Minibinder design review: a gammaproteobacterial polymer-forming cytoskeletal protein

A methionine sat at the centre of this site, on a target strand flanked by further methionines and glutamates. The target was a polymer-forming cytoskeletal protein from Gammaproteobacteria, and the binder was an 84-residue minibinder. All structures and changes in binding were computed predictions, and none was confirmed by measurement.

Target sequence: MFGKSKKKFRSPRITTVIGSGTEIKGDITFSNGLHVDGVIRGDVLSDPQDPSATLTLSELGTIDGNVRVGNVMLNGTVVGDVIAGNRVELAPKARITGTLTYAMLEMAMGAEVNGKLIHASEQDPPQLPYDGKPQQEETVVSDGEKVITPEG

Starting binder sequence: SIYYHITITPIEDAENGNAEPAEEDLIVMFNEIISDPKTGEILEIELAIRDGDEVSEFEIVTLEEAKEILKKHGILLTIEEEVQ

Structure prediction before any mutation:
Amino acid sequence: MFGKSKKKFRSPRITTVIGSGTEIKGDITFSNGLHVDGVIRGDVLSDPQDPSATLTLSELGTIDGNVRVGNVMLNGTVVGDVIAGNRVELAPKARITGTLTYAMLEMAMGAEVNGKLIHASEQDPPQLPYDGKPQQEETVVSDGEKVITPEG
Amino acid sequence: SIYYHITITPIEDAENGNAEPAEEDLIVMFNEIISDPKTGEILEIELAIRDGDEVSEFEIVTLEEAKEILKKHGILLTIEEEVQ
Repeated sequence: MFGKSKKKFRSPRITTVIGSGTEIKGDITFSNGLHVDGVIRGDVLSDPQDPSATLTLSELGTIDGNVRVGNVMLNGTVVGDVIAGNRVELAPKARITGTLTYAMLEMAMGAEVNGKLIHASEQDPPQLPYDGKPQQEETVVSDGEKVITPEG
Repeated sequence: SIYYHITITPIEDAENGNAEPAEEDLIVMFNEIISDPKTGEILEIELAIRDGDEVSEFEIVTLEEAKEILKKHGILLTIEEEVQ
């Protein structure tokens, strides 16, 4: 039952765009959707009251800092830890160096991760430590595999 | 900590001769990945493949089985361990 009135990549509701040629130094908090074509040197955090917020990072974009956003769609470079409570989609030019914490990770051909992959349970997203250091894994072998049935 | 260099690349990088490898929008979906904390050896990978709107069932497999499954779809999974 999947795919009714939907395209392969649903466009998030983008309310903020950081264009190429722009460099931001400092932390960013956003809601809804943030699209980045420029450089961010700092942390990117979704509004705590918007857990479905989406960050999109184009092949032109770079984030040097930690990302804590419910949904991320990356086609550029992140140096730092990425903590996504819902979904991570890595497009072909995505390059992540650091720890990637995800509930569902989709990697397109061409994507690269240099670091650790940590699968977070759906109950609680991991907390980002104050200094942003990678957290030790919580590899618990349990029957928690849940797949979204493809037909619905 | 043990770090991995993980890449997903098409096997028919145009030289394989499978007509149109560039048009494949195959996505590798990962759920749990379990590794030995002492050696970094990947013990289990829970993965599925998405082709547009179609998603396969998730399978819990060893790393070698994951590579074989992805190879059947023209996908090269490379995982190299790097001890930090």

The central methionine was the target's M107. The binder's first strand made backbone hydrogen bonds along target G110 to G115, and its second did so along Y102 to M107. Below, residues numbered above 84 are the target's, and the rest are the binder's unless stated otherwise. Each round was compared with the baseline, the best design up to that point.

With H5N/V28F in round 1, the binder was predicted to grip the target worse, and the baseline stayed. H5, on the first strand, had hydrogen-bonded to N114, and V28, on the second, had paired its backbone with M107. The variant could not be placed reliably, so its contacts were unknown. A phenylalanine might have crowded the strand pairing, but the two mutations were not separated.

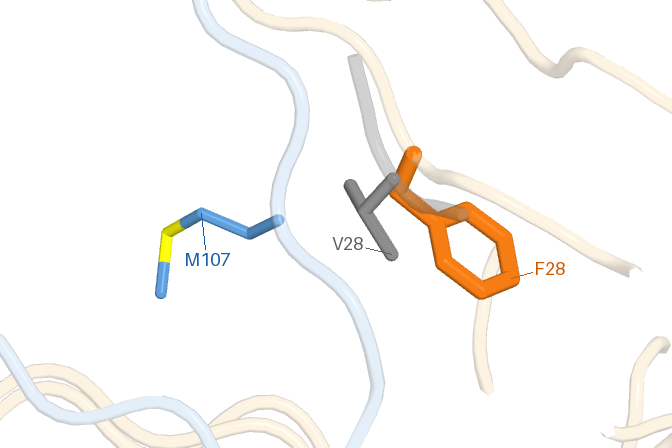
V28F near target M107, with the old side chain in gray, the new one in orange and target residues in blue. Throughout, dashed lines are the polar contacts of just the one model drawn; a bond that most other predictions lack is treated as absent in the text.

Round 2 assessed F58Y/I75T, which underperformed the baseline in the prediction and was dropped. F58 had rested against M104 from a loop, while I75, on the fifth strand, had only grazed M109. Both mutations added a hydroxyl to a nonpolar position, which may have been unwelcome near methionines. With no dependable model of this complex, that remained a guess.

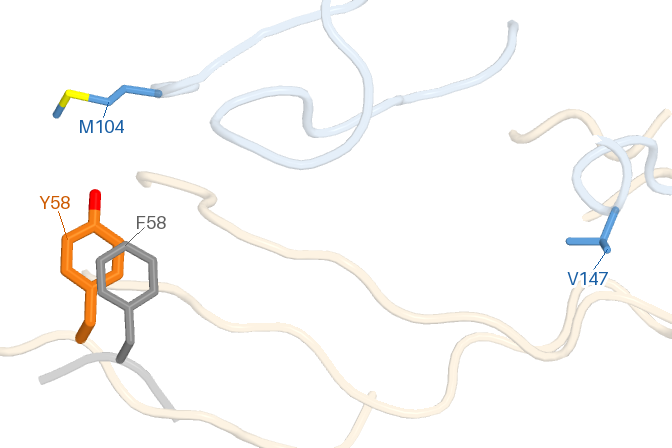
F58Y with target M104 and V147.

Introducing H5N/I27R in round 3 raised predicted binding, and the pair entered the baseline. N5 hydrogen-bonded to E112, where the histidine had bonded to N114. On the second strand, I27 had offered only nonpolar contact to E106 and A108. R27 kept those neighbours, reached M107 and formed salt bridges with E89 and E106, a natural fit for an acidic patch. Nearby, R50 lay more closely against E106 but also approached the like-charged R87. The gain belonged to the pair, though H5N's presence here made V28F the likelier culprit in round 1.

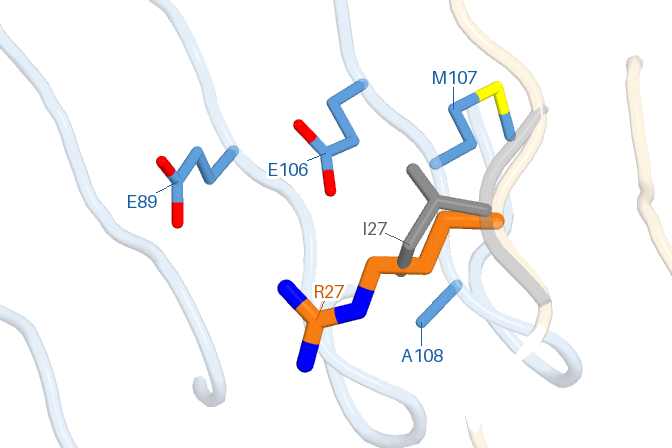
I27R with target E89, E106, M107 and A108.

In round 4, R27A made the binder bind worse by prediction, so the arginine stayed. Alanine lost the salt bridges to E89 and E106 and only brushed E106, M107 and A108. This single change showed that the side chain mattered, probably through both its charge and its reach.

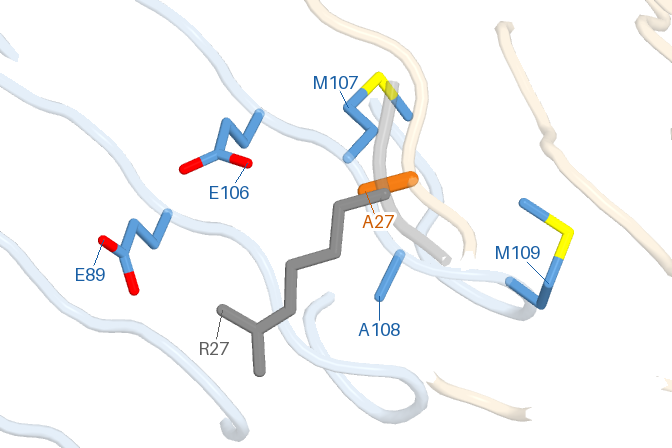
R27A with target E89, E106, M107, A108 and M109.

With N31R in round 5, the modelled grip improved, and the mutation was carried forward. In the baseline, this second-strand position had made just a backbone hydrogen bond to Y102. Arginine preserved it and laid its long side chain against M104 and H119. No salt bridge appeared, so the benefit plausibly came from covering more surface, which seemed to outweigh the loss of I75's contact with M109.

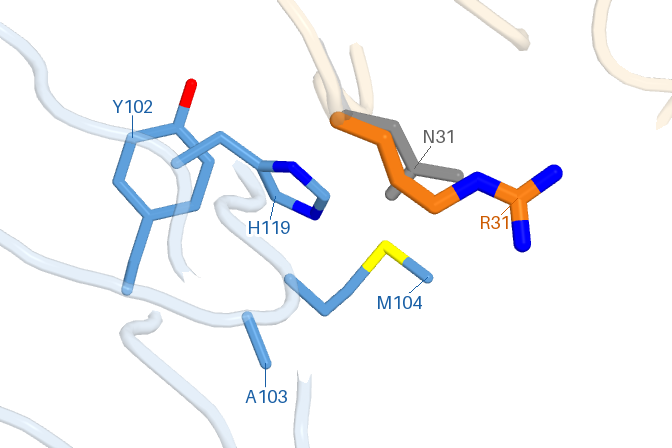
N31R with target Y102, A103, M104 and H119, the old binder laid onto the new pose.

Assessed in round 6, I8V/E46D outperformed the baseline computationally and replaced it. On the first strand, valine kept isoleucine's contacts with M107 and M109 and its backbone bond to G110, although the bond to A111 dropped out. Position 46, on the third strand, had no lasting contact with the target as either acid. Elsewhere, E32 settled against H119. The smaller branched side chain may have fitted the methionines more comfortably, but the contacts did not clearly explain the gain or assign it to either mutation.

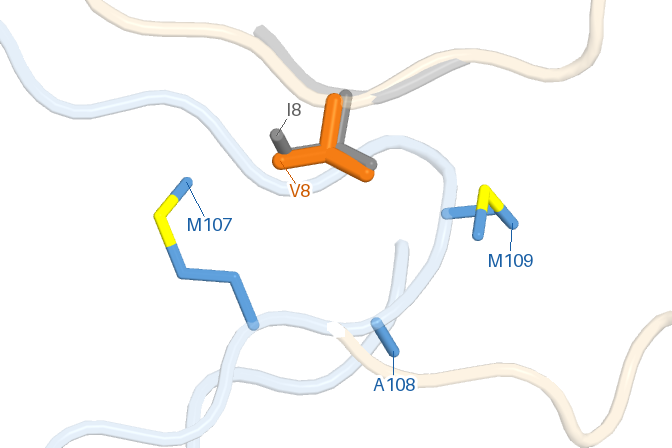
I8V with target M107, A108 and M109.

Introducing Y3E/P10R/A14P/E82T in round 7 increased expected binding, and all four were kept. E3 lay against G115 and K116, as the tyrosine had, and R10 took over proline's contact with M109. The loop positions 14 and 82 did not engage the target before or after. A glutamate near K116 could have been electrostatically favorable, though no salt bridge was seen. Since the contact partners were unchanged, the source of the improvement was unresolved.

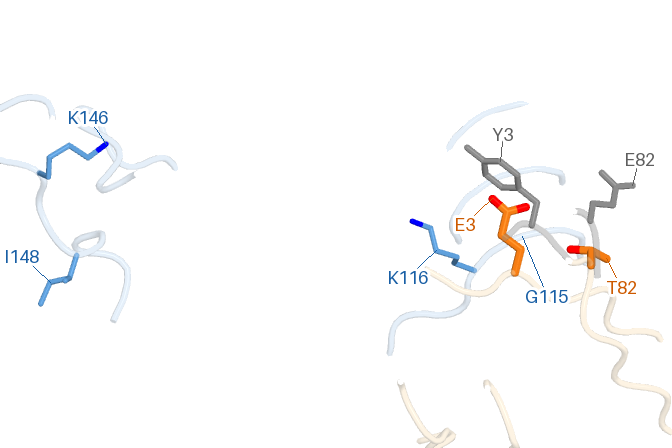
Y3E and E82T with target G115, K116, K146 and I148.

In round 8, E20P/I34K made no clear difference to predicted binding and was not adopted. Position 20, in a loop, and position 34, on the second strand, both stayed off the target, which probably explained why such different side chains were tolerated.

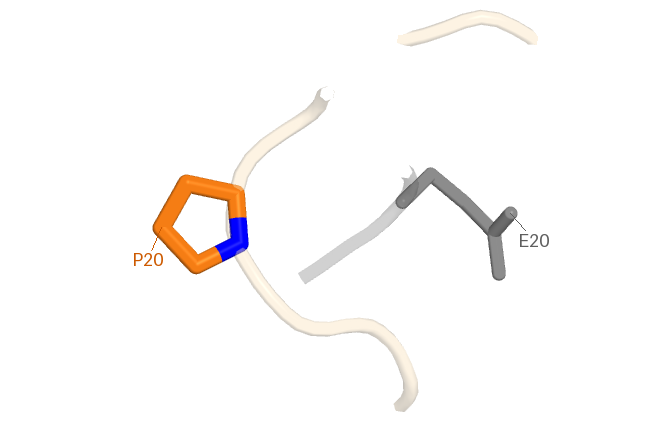
E20P, with the old binder laid onto the new pose and no target residue close enough to draw.

With V8G in round 9, the predicted grip became far worse, and valine was retained. Glycine kept the backbone bond to G110 but gave up the side-chain contacts with M107 and M109, along with the A111 bond that valine had shown in this baseline. N5 also lost its bond to E112, and R27's added contact with M107 did not compensate. Removing the side chain probably left the methionines uncovered and made the strand more flexible.

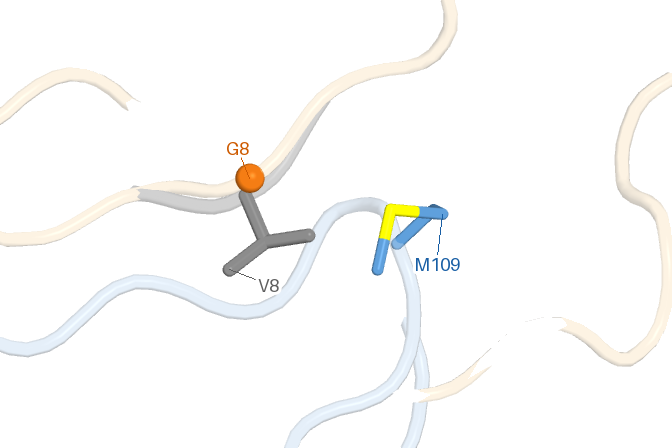
V8G with target M109, the old binder laid onto the new pose.

Round 10 assessed Y4R/L26M/F30M/I33M, which fell far below the baseline in the prediction and was discarded. R4 kept the backbone bond to G115, and loop residue 26 still only skimmed A108 and M109. M30 retained phenylalanine's backbone bond to L105 and its contacts with L105 and M107. M33 pressed on L117, which isoleucine had merely brushed, and A22 reached M109. However, E3 came away from G115 and K116, and R31 lost its bond to Y102. Replacing two aromatic rings with flexible chains may have loosened both strands, but no single mutation could be blamed.

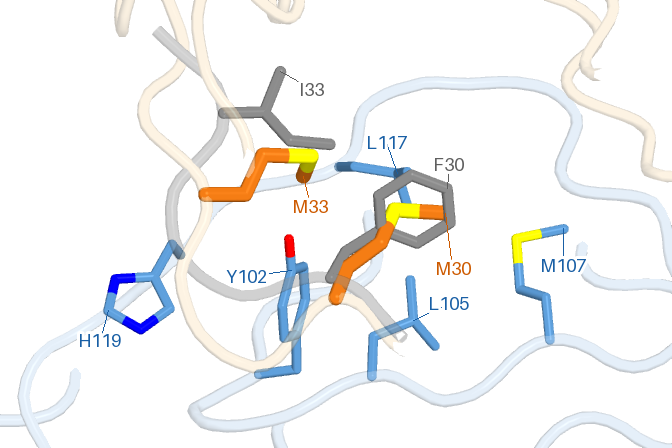
F30M and I33M with target Y102, L105, M107, L117 and H119.

Introducing I60K in round 11 left modelled binding intact, and the baseline was unchanged. This fourth-strand position held no steady partner on the target as isoleucine or lysine, so the new charge apparently had little to act on.

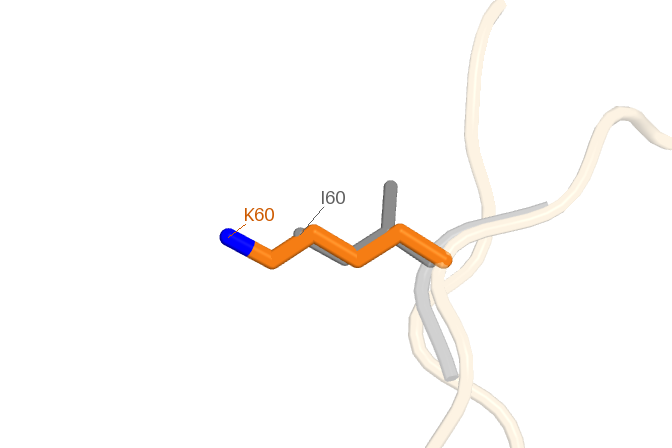
I60K, with no target residue close enough to draw.

In round 12, T78D made the binder bind no differently by computation, and it was set aside. Neither threonine nor aspartate at this fifth-strand position engaged the target, consistent with a site outside the interface.

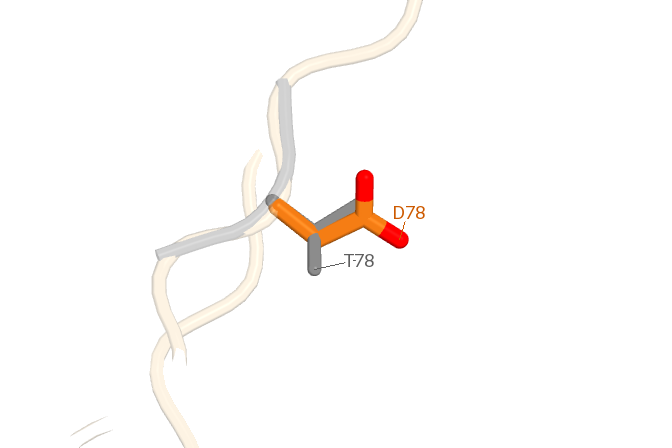
T78D, with no target residue close enough to draw.

With I6Q/E24F/L26I/D53W in round 13, the binder was expected to grip far worse, and none of the four was kept. I6 had lain against M107 and L117 while its backbone bonded to V113. In the loops, E24 had grazed M109, L26 had grazed A108 and M109, and D53 had touched the target's K8. The prediction gave no trustworthy arrangement for the variant. Putting a polar amide into the nonpolar patch at position 6 was a plausible cause, although the bulky loop substitutions could also have contributed.

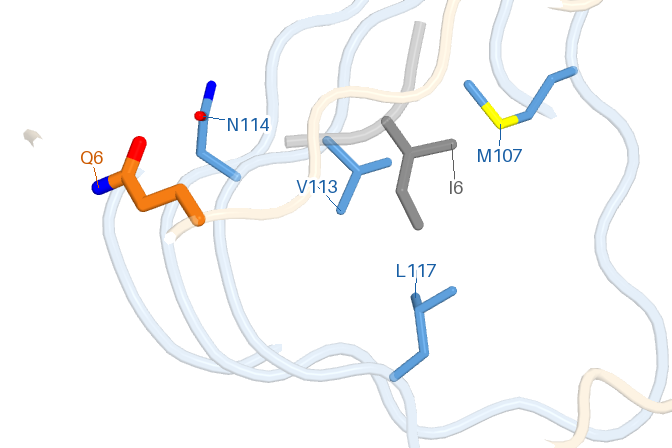
I6Q with target M107, V113, N114 and L117, the variant laid onto the earlier design's pose.

Assessed in round 14, I60K/K71R performed like the baseline in the model and was not carried forward. Position 60 again stayed clear of the target. So did position 71, in the helix, where the exchange conserved the positive charge.

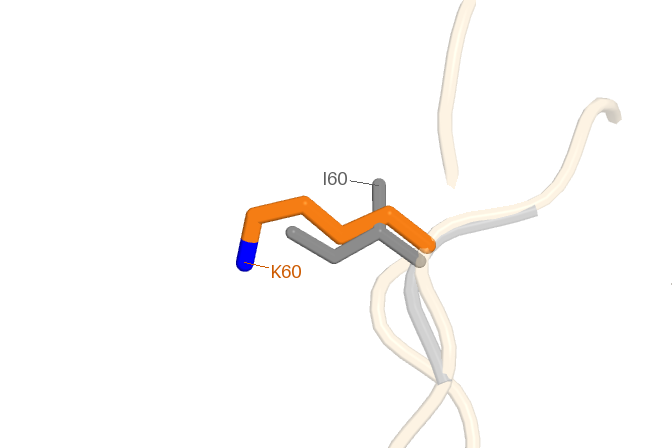
I60K, shown without target residues because none was near enough.

Introducing E23S in round 15 left predicted binding about the same, so the glutamate stayed. Both side chains at this loop position only glanced off M109. V8 gained contact with A108 and A22 with M109, but these additions brought no evident benefit.

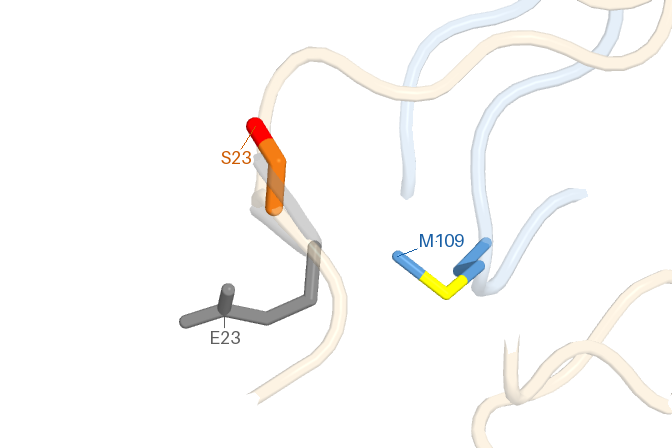
E23S with target M109.

In round 16, E3Y/V8I made the computed binding worse, and the baseline held. Both mutations restored starting residues. Y3 still met G115 and K116, and I8 still met M107 and M109 with backbone bonds to G110 and A111, while A22 gained contact with M109. The contacts did not account for the decline. It agreed with rounds 6 and 7 in suggesting that E3, V8 or both were useful, without distinguishing them.

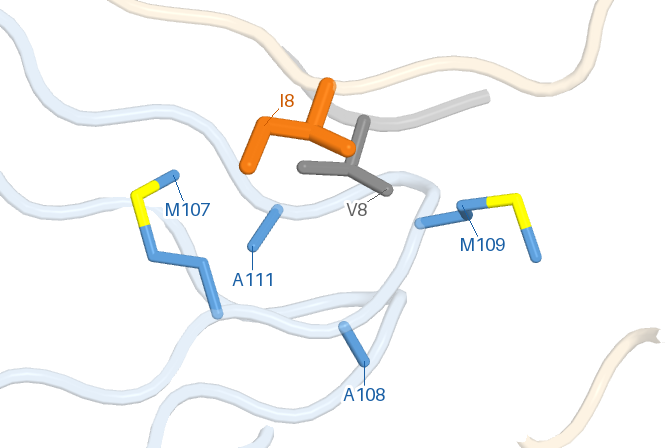
V8I with target M107, A108, M109 and A111.

With Y4K in round 17, the predicted grip weakened, and tyrosine was retained. The first-strand backbone bond to G115 survived and I33 gained contact with L117, so no lost contact explained the result. Tyrosine may have supported the strand itself, or a positive charge may have been unfavorable near K116. Either reading also fitted Y4R in round 10.

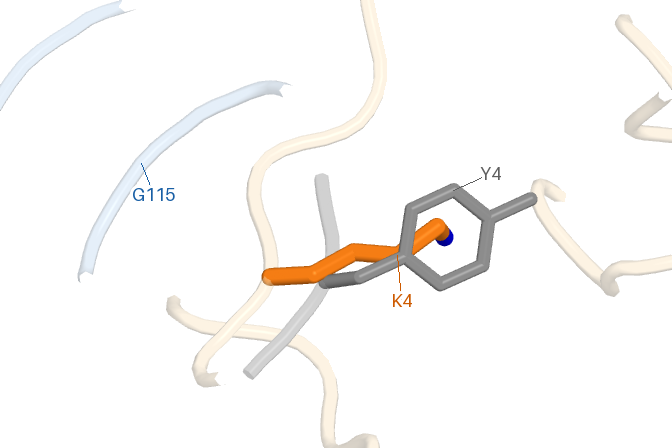
Y4K with target G115.

Round 18 assessed S1A/V28M, which was modelled to perform far below the baseline and was rejected. At the binder's N-terminus, alanine made firmer contact with K116 than serine had. M28 kept the backbone bond to M107 and added side-chain contact with it, while A22 reached M109 and I33 reached L117. However, F30 lost M107 and E32 lost H119. The longer side chain may have displaced F30 from the central methionine. That reading fitted V28F in round 1, although neither enlargement was tested alone.

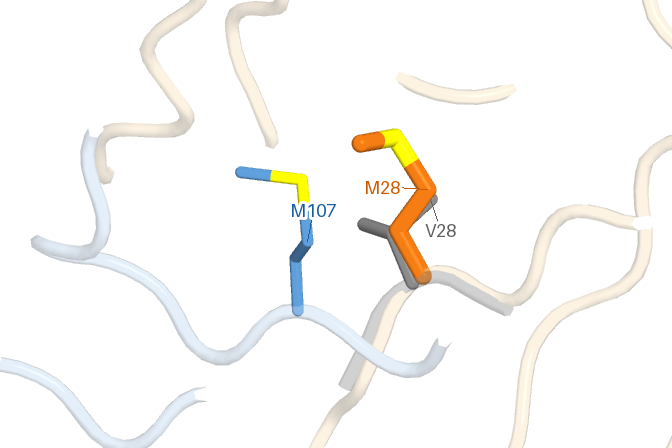
V28M with target M107.

The best design overall was the baseline set in round 7, which was predicted to bind far better than the start and had a confidently modelled interface. It carried Y3E/H5N/I8V/P10R/A14P/I27R/N31R/E46D/E82T.

Final binder sequence: SIEYNITVTRIEDPENGNAEPAEEDLRVMFREIISDPKTGEILEIDLAIRDGDEVSEFEIVTLEEAKEILKKHGILLTIEETVQ

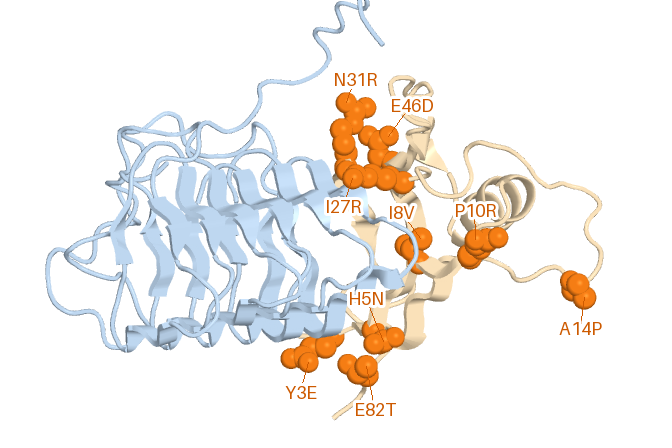
The whole final complex, with the target in pale blue, the binder in pale orange and side chains that differ from the start as orange spheres.

For this target, the predictions favored two binder strands anchored by backbone hydrogen bonds: positions 4, 6 and 8 to G115, V113 and G110/A111, and positions 28, 30 and 31 to M107, L105 and Y102. Between them, M107 and its neighbours L105, M109 and L117 were best served by nonpolar side chains, namely I6, V8 and F30, with M29 and F58 covering M104. Around the edge, the predictions favored arginine at 27 for the acidic E89 and E106, supported by R50, and a long side chain such as arginine at 31 beside M104. Tyrosine was preferred at 4. E3 beside K116, N5 beside E112 and N114, and R10 beside M109 were all favored only in combination with other mutations.

The clearest things to avoid, each predicted to weaken binding on its own, were glycine at 8, alanine at 27 and lysine at 4. Combined mutations also cautioned against larger residues at 28, a polar residue at 6, and replacing the phenylalanines at 30 or 58. Changes at 20, 23, 34, 60, 71 and 78 had little predicted effect. Extra contacts did not by themselves improve a design, and the favored designs kept the strand pairing and the cover over M107 intact.